# Substitutions in a minibinder against ribosomal protein S8

The target was ribosomal protein S8 from Aquibacillus.

Target sequence: MRSEHKKDNSTLKKSEASNHISIPITKSMMDFMLKYKTPKGIDALHVILHNGFIELSGIATKKLVKIPFNIKLKPIKTEHRKIYFEILELKPVNLKWLNKLIFQKPPILSYNDVVIMDLNGIKRLRTLPYGTISDLEVKENFIWCHVDLK

Starting binder: EEEEEEEEEEEEKLKKLDKFLEEDDEIMDKREKVSKKKRKAQRKLRRRLVKALFLGWLKIYRN

A model of the two together, with the target as the first chain:
Amino acid sequence: MRSEHKKDNSTLKKSEASNHISIPITKSMMDFMLKYKTPKGIDALHVILHNGFIELSGIATKKLVKIPFNIKLKPIKTEHRKIYFEILELKPVNLKWLNKLIFQKPPILSYNDVVIMDLNGIKRLRTLPYGTISDLEVKENFIWCHVDLK
Amino acid sequence: EEEEEEEEEEEEKLKKLDKFLEEDDEIMDKREKVSKKKRKAQRKLRRRLVKALFLGWLKIYRN
């Protein structure tokens, strides 16, 4: 009997709360996205996936000077629908203007000492009924987005 | 208005992304060692996530 006892209600909640799904995002998907848009002043932007971190490389132009650059990002934690990245390496060093150009794009991306991607800044994701990002891993040539559906 | 034109352009790009994702799904199917039912659900959610990320990407670096 479906409307029977309160204990049946808790059992249903428990089974639903255990749902987890892992979503792989490939380098080729990111390459597809980069094909259509890159930050202004940046050319040849591409992504390399390593075990444990993401490498971004390209050529930035500032005041007619072309500067090859390389940035290494490591996902360090997730909080609800926010993903925090540490910048492991920036070549050349002290290119704060480049980090702001790429990563300071509210409401989706913000940059201070770390890079924060807030998925709720994306309209179509904000309206999804899915719960939280439980983890994000870079391994086996994929970015694995682990989602707790409840 | 300009927002409606942008939305039509985004839908056109989403159609191109859909074609790309169909090809990519076949590669992913070879790597997954989960049930057929779970694989279908994962693919559906992945497509929704990637499409949303793509649209967000287009708006992040809008000129």
């Amino acid at each position: 009997m479906r409307s029977e006892h309160k204990k049946d209600n808790s059992t249903l909640k428990k089974s639903e709360a255990s749902n987890h799904i892992s979503i792989p995002i490939t380098k080729s998907m990111m390459d597809f996205m980069l094909k259509y848009k890159t930050p202004k002043g940046i050319d040849a932007l591409h992504v390399i996936l390593h075990n444990g971190f993401i490498e971004l490389s390209g050529i930035a132009t500032k005041k007619l000077v072309k500067i090859p650059f390389n940035i290494k990002l490591k996902p360090i934690k997730t909080e609800h629908r926010k993903i925090y990245f540490e910048i492991l390496e920036l070549k050349p060093v002290n290119l704060k203007w480049l980090n702001k150009l790429i990563f300071q794009k509210p409401p989706i991306l913000s940059y201070n000492d770390v890079v924060i991607m807030d998925l709720n800044g994306i309209k179509r994701l904000r309206t999804l009924p899915y719960g939280t990002i439980s983890d994000l891993e870079v391994k086996e040539n994929f970015i694995w987005c682990h989602v707790d559906l409840k | 208005e300009e927002e409606e034109e942008e939305e039509e352009e985004e839908e056109e790009k989403l159609k191109k992304l859909d074609k790309f994702l169909e090809e990519d799904d076949e590669i992913m199917d070879k790597r997954e060692k989960v049930s057929k039912k779970k694989r279908k659900a994962q693919r559906k959610l992945r497509r929704r996530l990637v499409k949303a990320l793509f649209l967000g990407w287009l708006k992040i670096y809008r000129n």

All structures and binding effects described here came from computation, not measurement.

## Along the binder's second helix

Following the binder substitutions alanine 52 to methionine and tyrosine 61 to serine, the complex showed impaired predicted binding. Ala52 had rested against the target's Arg124 and Leu125, while Tyr61 lay against target Thr38, Pro39, Ile102 and Lys105 and hydrogen-bonded to the Ile102 backbone. The candidate could not be placed reliably, so its contacts were unknown, but serine is probably too short to replace that ring.

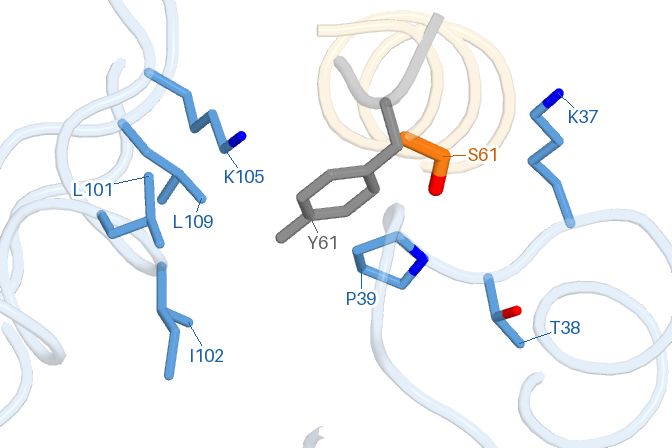
Tyrosine 61 to serine near target Pro39, Ile102 and Lys105, with the old side chain gray, the new one orange and target residues blue. Throughout, dashed lines are the polar contacts of just the one model drawn; only those that persist from model to model count as bonds in the text.

With glutamine 42 to arginine and leucine 45 to isoleucine in place, predicted binding was stronger than for the starting design. Position 42 moved from the target's Ile21 to Pro24. Ile45 kept target Ile21 and Leu149 and added Ile23, so its branching may have suited this nonpolar strand surface. Both substitutions were carried forward.

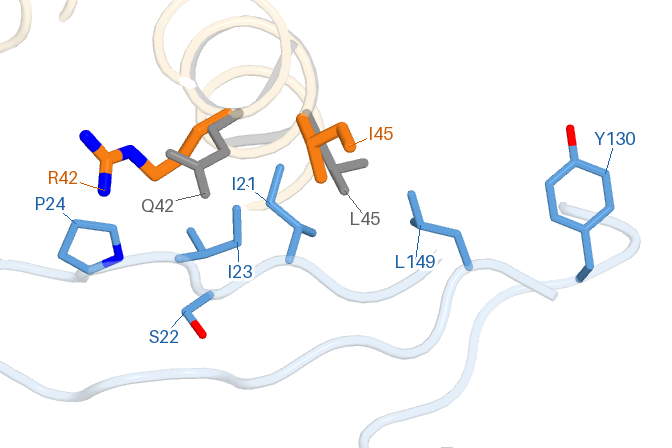
Glutamine 42 to arginine and leucine 45 to isoleucine beside target Ile21, Ile23, Pro24 and Leu149.

## Around the target's Phe32 and Lys105

The candidate carrying leucine 17 to valine and phenylalanine 54 to tyrosine was expected to bind about as well as the best design so far. Val17 still met the target's Phe32, and Tyr54 retained target Phe32, Met33 and Tyr36. Neither substitution found a new partner, and neither was kept.

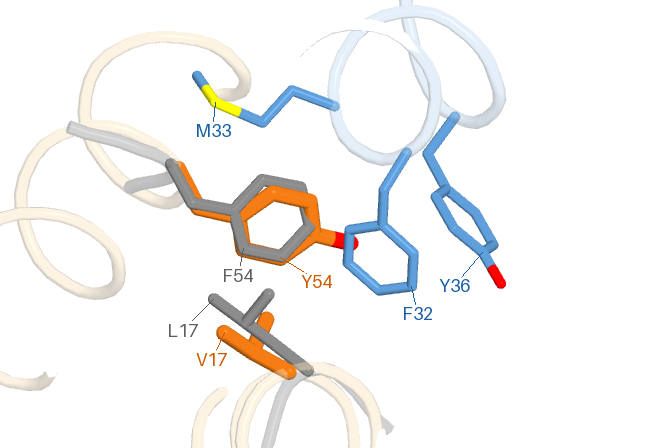
Leucine 17 to valine and phenylalanine 54 to tyrosine near target Phe32, Met33 and Tyr36.

Applied to the best design so far, leucine 17 to glutamine and isoleucine 60 to methionine were binding-neutral in the model and were set aside. Even polar Gln17 stayed against the target's Phe32, suggesting a tolerant position. Flexible Met60 covered target Lys105, Ile108 and Leu109, as isoleucine had.

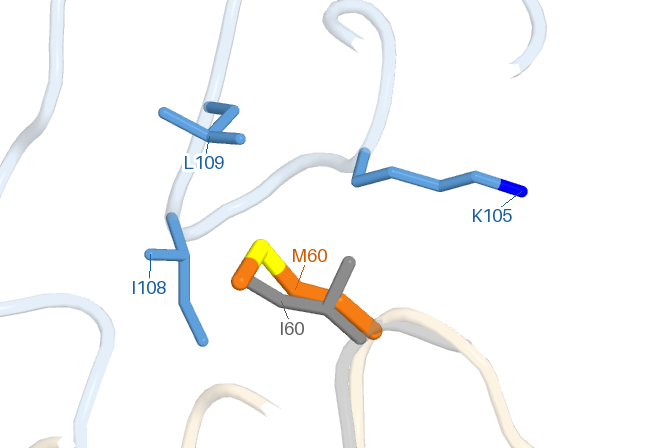
Isoleucine 60 to methionine against target Lys105, Ile108 and Leu109.

For glutamate 11 to tyrosine and aspartate 24 to tryptophan, the model expected binding to hold. Glu11 had only grazed the target's Arg124, and Tyr11 found no lasting partner. Trp24 turned marginal contacts into packing against target Ile25, Thr26 and Met29, but binder Met28 and Ile45 lost contacts, perhaps offsetting this. The pair was dropped.

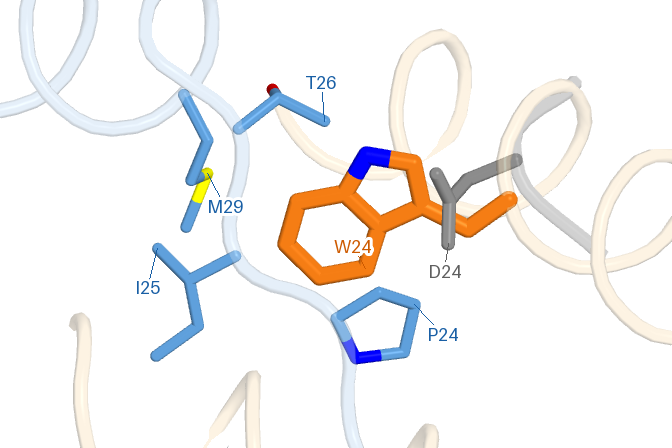
Aspartate 24 to tryptophan near target Ile25, Thr26 and Met29, with the old binder laid onto the new pose.

Following valine 50 to alanine and isoleucine 60 to tryptophan, computed binding was impaired. Shortening the binder's Val50 nearly removed its contact with target Met29. Trp60 gained a hydrogen bond to the backbone of target Lys105, but neighboring Tyr61 lost its own to target Ile102. Either thinner packing or crowding could have been responsible.

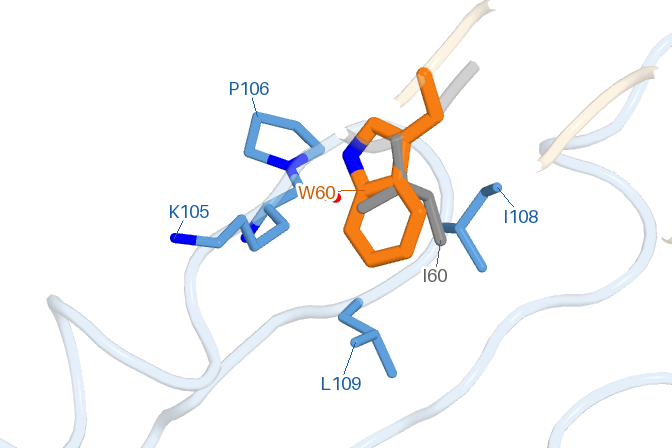
Isoleucine 60 to tryptophan beside target Lys105, Ile108 and Leu109.

With phenylalanine 20 to tyrosine and alanine 52 to glutamate in place, predicted binding was far stronger than for the best design so far. Tyr20 retained the target's Ser28, Met29 and Phe32. Where alanine had touched target Leu125, Glu52 also reached Leu128 and formed a salt bridge with Arg124. Charge pairing was a plausible explanation, although neither substitution was tested alone. Both were kept.

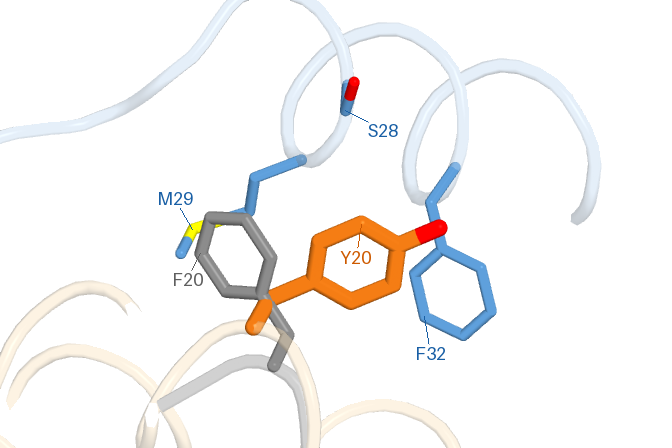
Phenylalanine 20 to tyrosine near target Ser28, Met29 and Phe32, with the old binder laid onto the new pose.

## The flanks of the interface

The candidate combining isoleucine 27 to methionine, arginine 31 to leucine and tryptophan 57 to methionine was expected to bind far less tightly than the best design so far. Position 27 let go of the target's Pro24 and Phe142, and uncharged Leu31 gave up the salt bridge to target Glu140. Met57 only brushed target Met33, Leu34 and Lys37, without tryptophan's backbone hydrogen bonds. These simultaneous losses could not be disentangled.

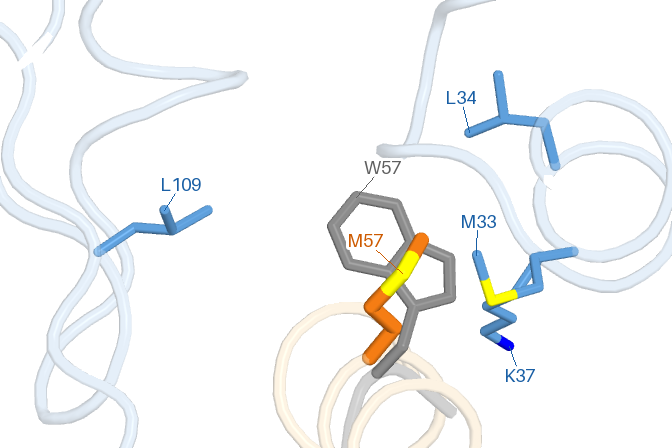
Tryptophan 57 to methionine near target Met33, Leu34 and Lys37.

Applied together, leucine 55 to aspartate, leucine 58 to tyrosine and tyrosine 61 to leucine disfavored binding in the model. Position 55 lost a faint contact with the target's Arg124, and position 58 shifted from target Lys37 to Tyr36. Leu61 lost target Thr38, Pro39 and Ile102, including the hydrogen bond, again suggesting that tyrosine's reach and hydroxyl mattered.

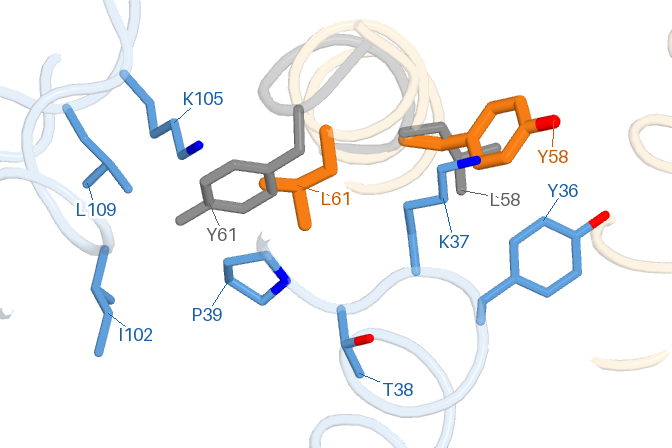
Leucine 58 to tyrosine and tyrosine 61 to leucine near target Tyr36, Lys37, Pro39 and Ile102.

For isoleucine 27 to phenylalanine and lysine 30 to glutamate, the model expected binding to fall sharply. Ile27 had sat against the target's Pro24 and Phe142, whereas Lys30 had no stable partner. No dependable binding arrangement emerged, so contacts could not explain the result.

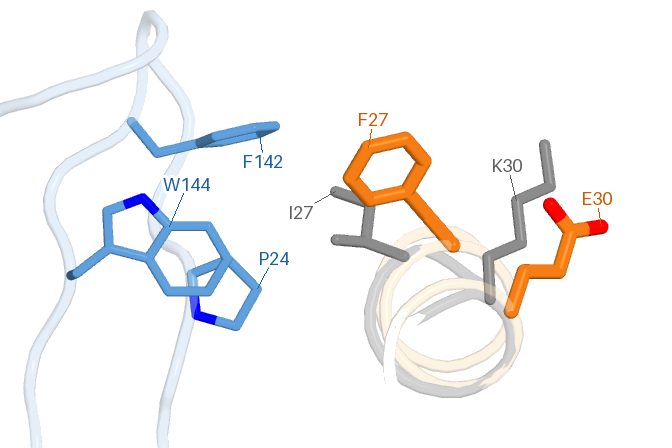
Isoleucine 27 to phenylalanine and lysine 30 to glutamate, laid onto the earlier design's pose near target Pro24, Phe142 and Trp144.

## The hydrophobic center and its surroundings

Following lysine 13 to phenylalanine, aspartate 24 to valine and leucine 49 to phenylalanine, the complex showed improved predicted binding. Phe13 added the target's Phe32 to Tyr36, and Val24 added target Met29 to Pro24. Leu49 had touched target Ile23 and Tyr130, while Phe49 nestled among Ile23, Leu119, Leu125, Ile133 and Cys145. Greater burial of nonpolar surface probably helped, and all three were carried forward.

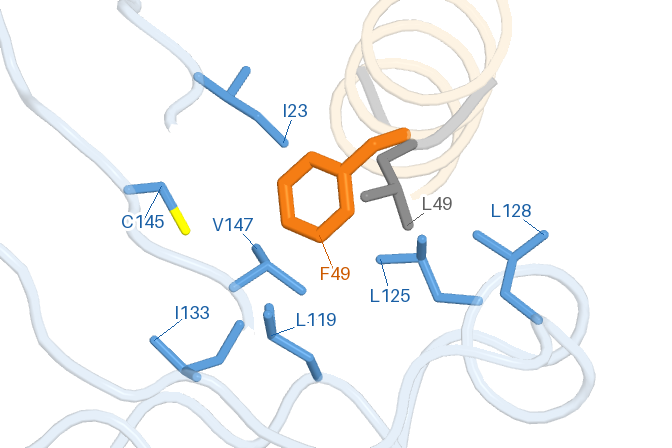
Leucine 49 to phenylalanine among target Ile23, Leu119, Leu125, Ile133 and Cys145.

With arginine 31 to valine and phenylalanine 54 to leucine in place, modelled binding was weaker than for the best design so far. Val31 lost both the salt bridge to target Glu140 and the contact with Trp144. The smaller Leu54 kept target Met33 but not Met29. This was another setback involving the removal of binder Arg31, though again not in isolation.

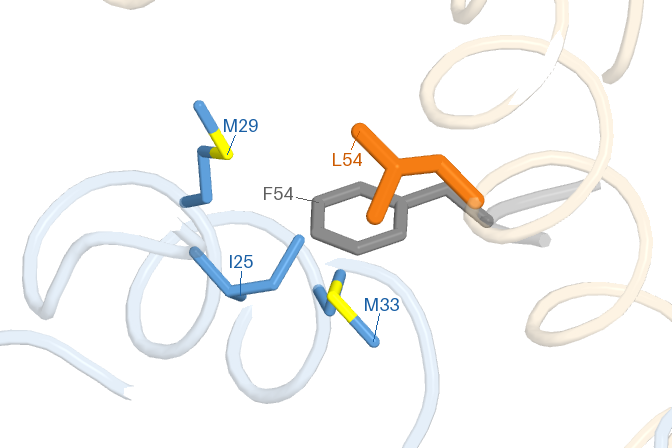
Phenylalanine 54 to leucine near target Met29 and Met33.

The candidate with glutamate 23 to histidine, phenylalanine 49 to tryptophan and leucine 58 to isoleucine was expected to match the best design so far. His23 lost a hydrogen bond to the target's Ser28, and Ile58 kept target Tyr36 but lost Lys37. Trp49 traded target Ile23, Leu119 and Cys145 for partners including Arg81, Leu128 and Val147. The larger ring apparently fitted differently, and none of the three was kept.

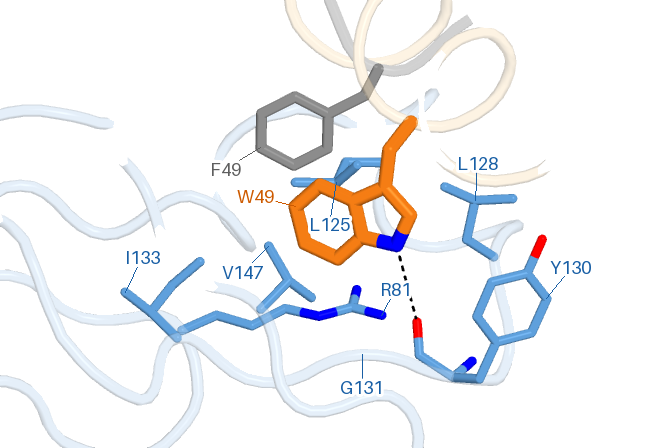
Phenylalanine 49 to tryptophan among target Arg81, Leu125, Leu128, Ile133 and Val147.

Applied to the best design so far, tyrosine 20 to phenylalanine, valine 24 to phenylalanine and tryptophan 57 to phenylalanine strongly disfavored predicted binding. Positions 20 and 24 kept their partners, while Phe57 left the target's Leu34 and reached Ile108, Leu109, Met117 and Ile122. Binder Leu17 lost its contact and Glu23 its hydrogen bond, but these changes hardly explained so large a drop.

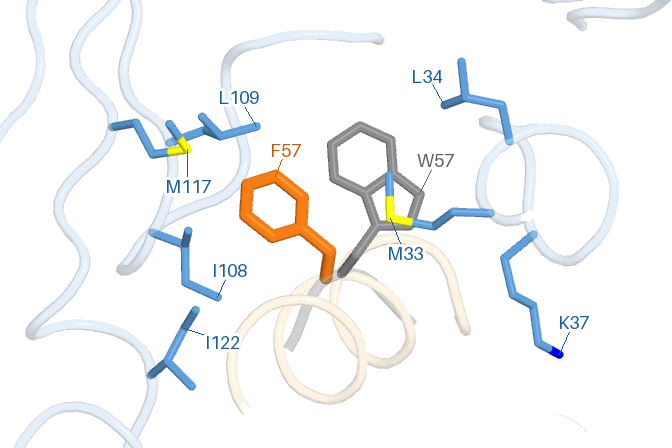
Tryptophan 57 to phenylalanine near target Met33, Ile108, Leu109, Met117 and Ile122.

## Near the target's Leu128, Met117 and Phe142

For lysine 38 to glutamate and arginine 48 to leucine, the model expected binding to hold. Position 38 remained at the fringe of the interface, and Leu48 met the target's Leu128 just as arginine had. Positive charge seemed dispensable at both positions, and the design stayed as it was.

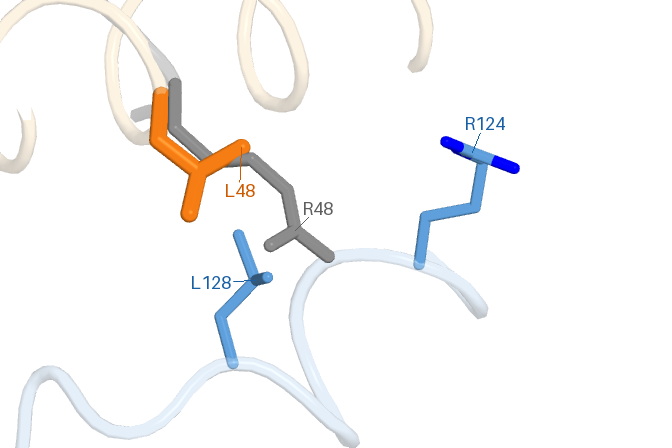
Arginine 48 to leucine near target Arg124 and Leu128.

Following tryptophan 57 to methionine and lysine 59 to arginine, computed binding improved, and both substitutions were kept. Met57 retained the target's Met33 and exchanged Leu34 for Met117, while position 59 stayed clear of the target. Methionine had fared badly here alongside other substitutions, so any benefit from its flexible, nonpolar chain probably depended on context.

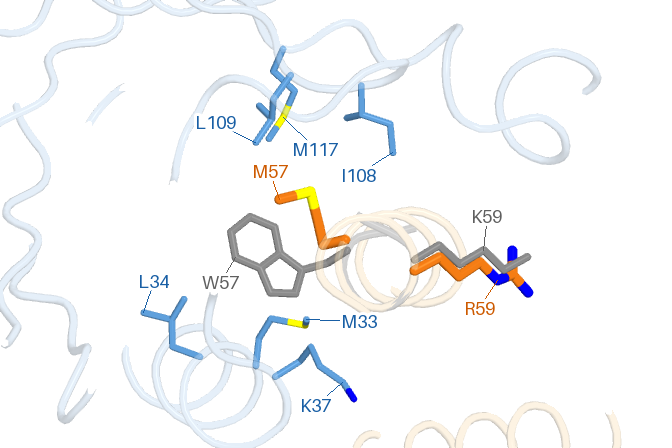
Tryptophan 57 to methionine and lysine 59 to arginine, with target Met33, Leu34 and Met117.

With arginine 48 to lysine and methionine 57 to valine in place, predicted binding was about the same as for the best design so far. Lys48 kept the target's Leu128 but brought its positive charge near Arg124. Val57 retained only target Met33, suggesting that the Met117 contact was not essential. Neither was adopted.

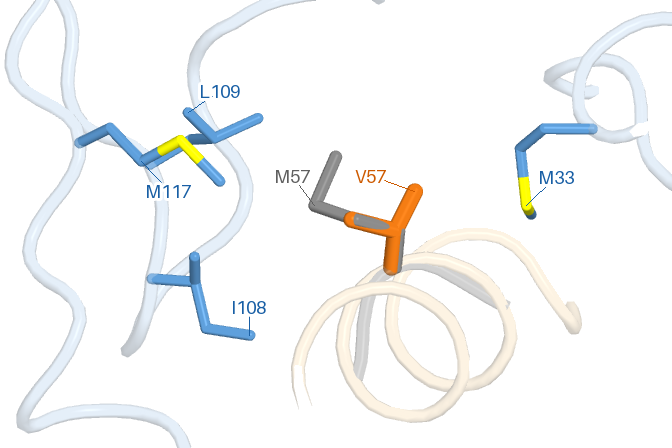
Methionine 57 to valine near target Met33 and Met117.

The candidate pairing isoleucine 27 to phenylalanine with lysine 38 to glutamate was expected to bind as well as the best design so far, which it did not replace. Phe27 added the target's Trp144 to Phe142, and Glu38 stayed peripheral. This cast suspicion on binder Glu30 in the earlier Phe27 candidate, although the design had since changed.

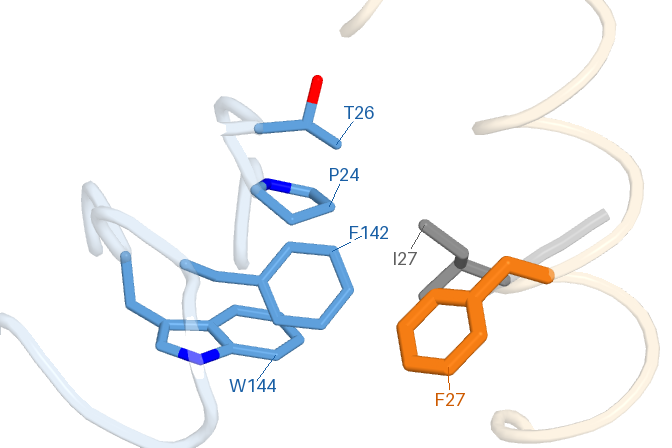
Isoleucine 27 to phenylalanine beside target Phe142 and Trp144.

Applied together, valine 24 to glutamate, phenylalanine 49 to leucine and glycine 56 to alanine strongly disfavored binding in the model. Glu24 lost the target's Pro24, Leu49 exchanged target Leu119 for Tyr130, and Ala56 pressed against target Ile108 and Ile122, which glycine had only skimmed. The binder shifted, and new salt bridges from its Glu10 and Glu11 to target Arg124 did not compensate. Added charge, a smaller anchor or crowding could each have contributed.

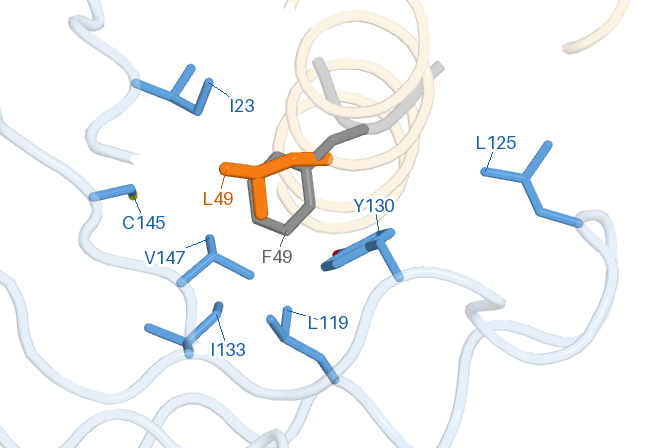
Phenylalanine 49 to leucine among target Ile23, Leu119, Tyr130, Ile133 and Cys145.

## What the target wants from a binder

The best design overall came from the candidate that introduced Met57 and Arg59. It had a confidently modelled interface and was predicted to bind far better than the start.

Final binder: EEEEEEEEEEEEFLKKLDKYLEEVDEIMDKREKVSKKKRKARRKIRRRFVKELFLGMLRIYRN

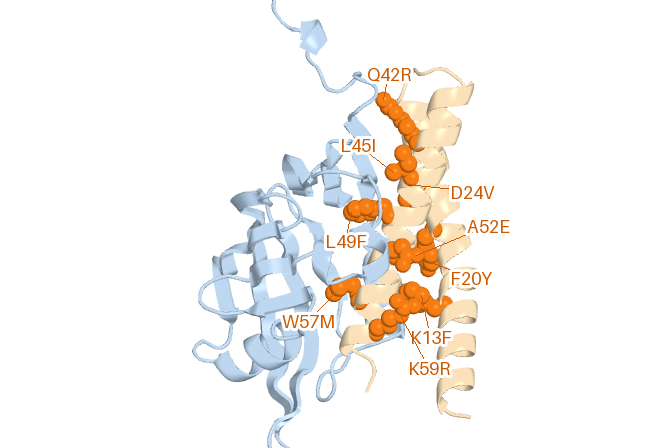
The final complex, with the target pale blue, the binder pale orange and side chains that differ from the start shown as orange spheres.

Although substitutions were always tested in groups, the predictions favored a hydrophobic center. On the binder's second helix, this meant an aromatic residue at 49 near target Ile23 and Ile133, flanked by nonpolar Ile45 and Val50, a ring at 54 and a moderately sized hydrophobic side chain at 60. On the first helix, Phe13, Tyr20 and Val24 covered the target surface from Pro24 to Tyr36.

At the edges, the predictions favored binder Arg31 opposite target Glu140, Tyr61 bonded to the backbone of target Ile102, and Glu52 beside target Arg124, although that last salt bridge was absent from the final model. Binder positions 17, 38 and 48 were tolerant, and position 57 depended on context.

The predictions argued against removing binder Arg31 or Tyr61 and against shrinking the side chains at 49, 50 or 54. Tryptophan at 60, glutamate at 24 or 30 and alanine at 56 also warranted caution, since each appeared only in a candidate predicted to bind more weakly.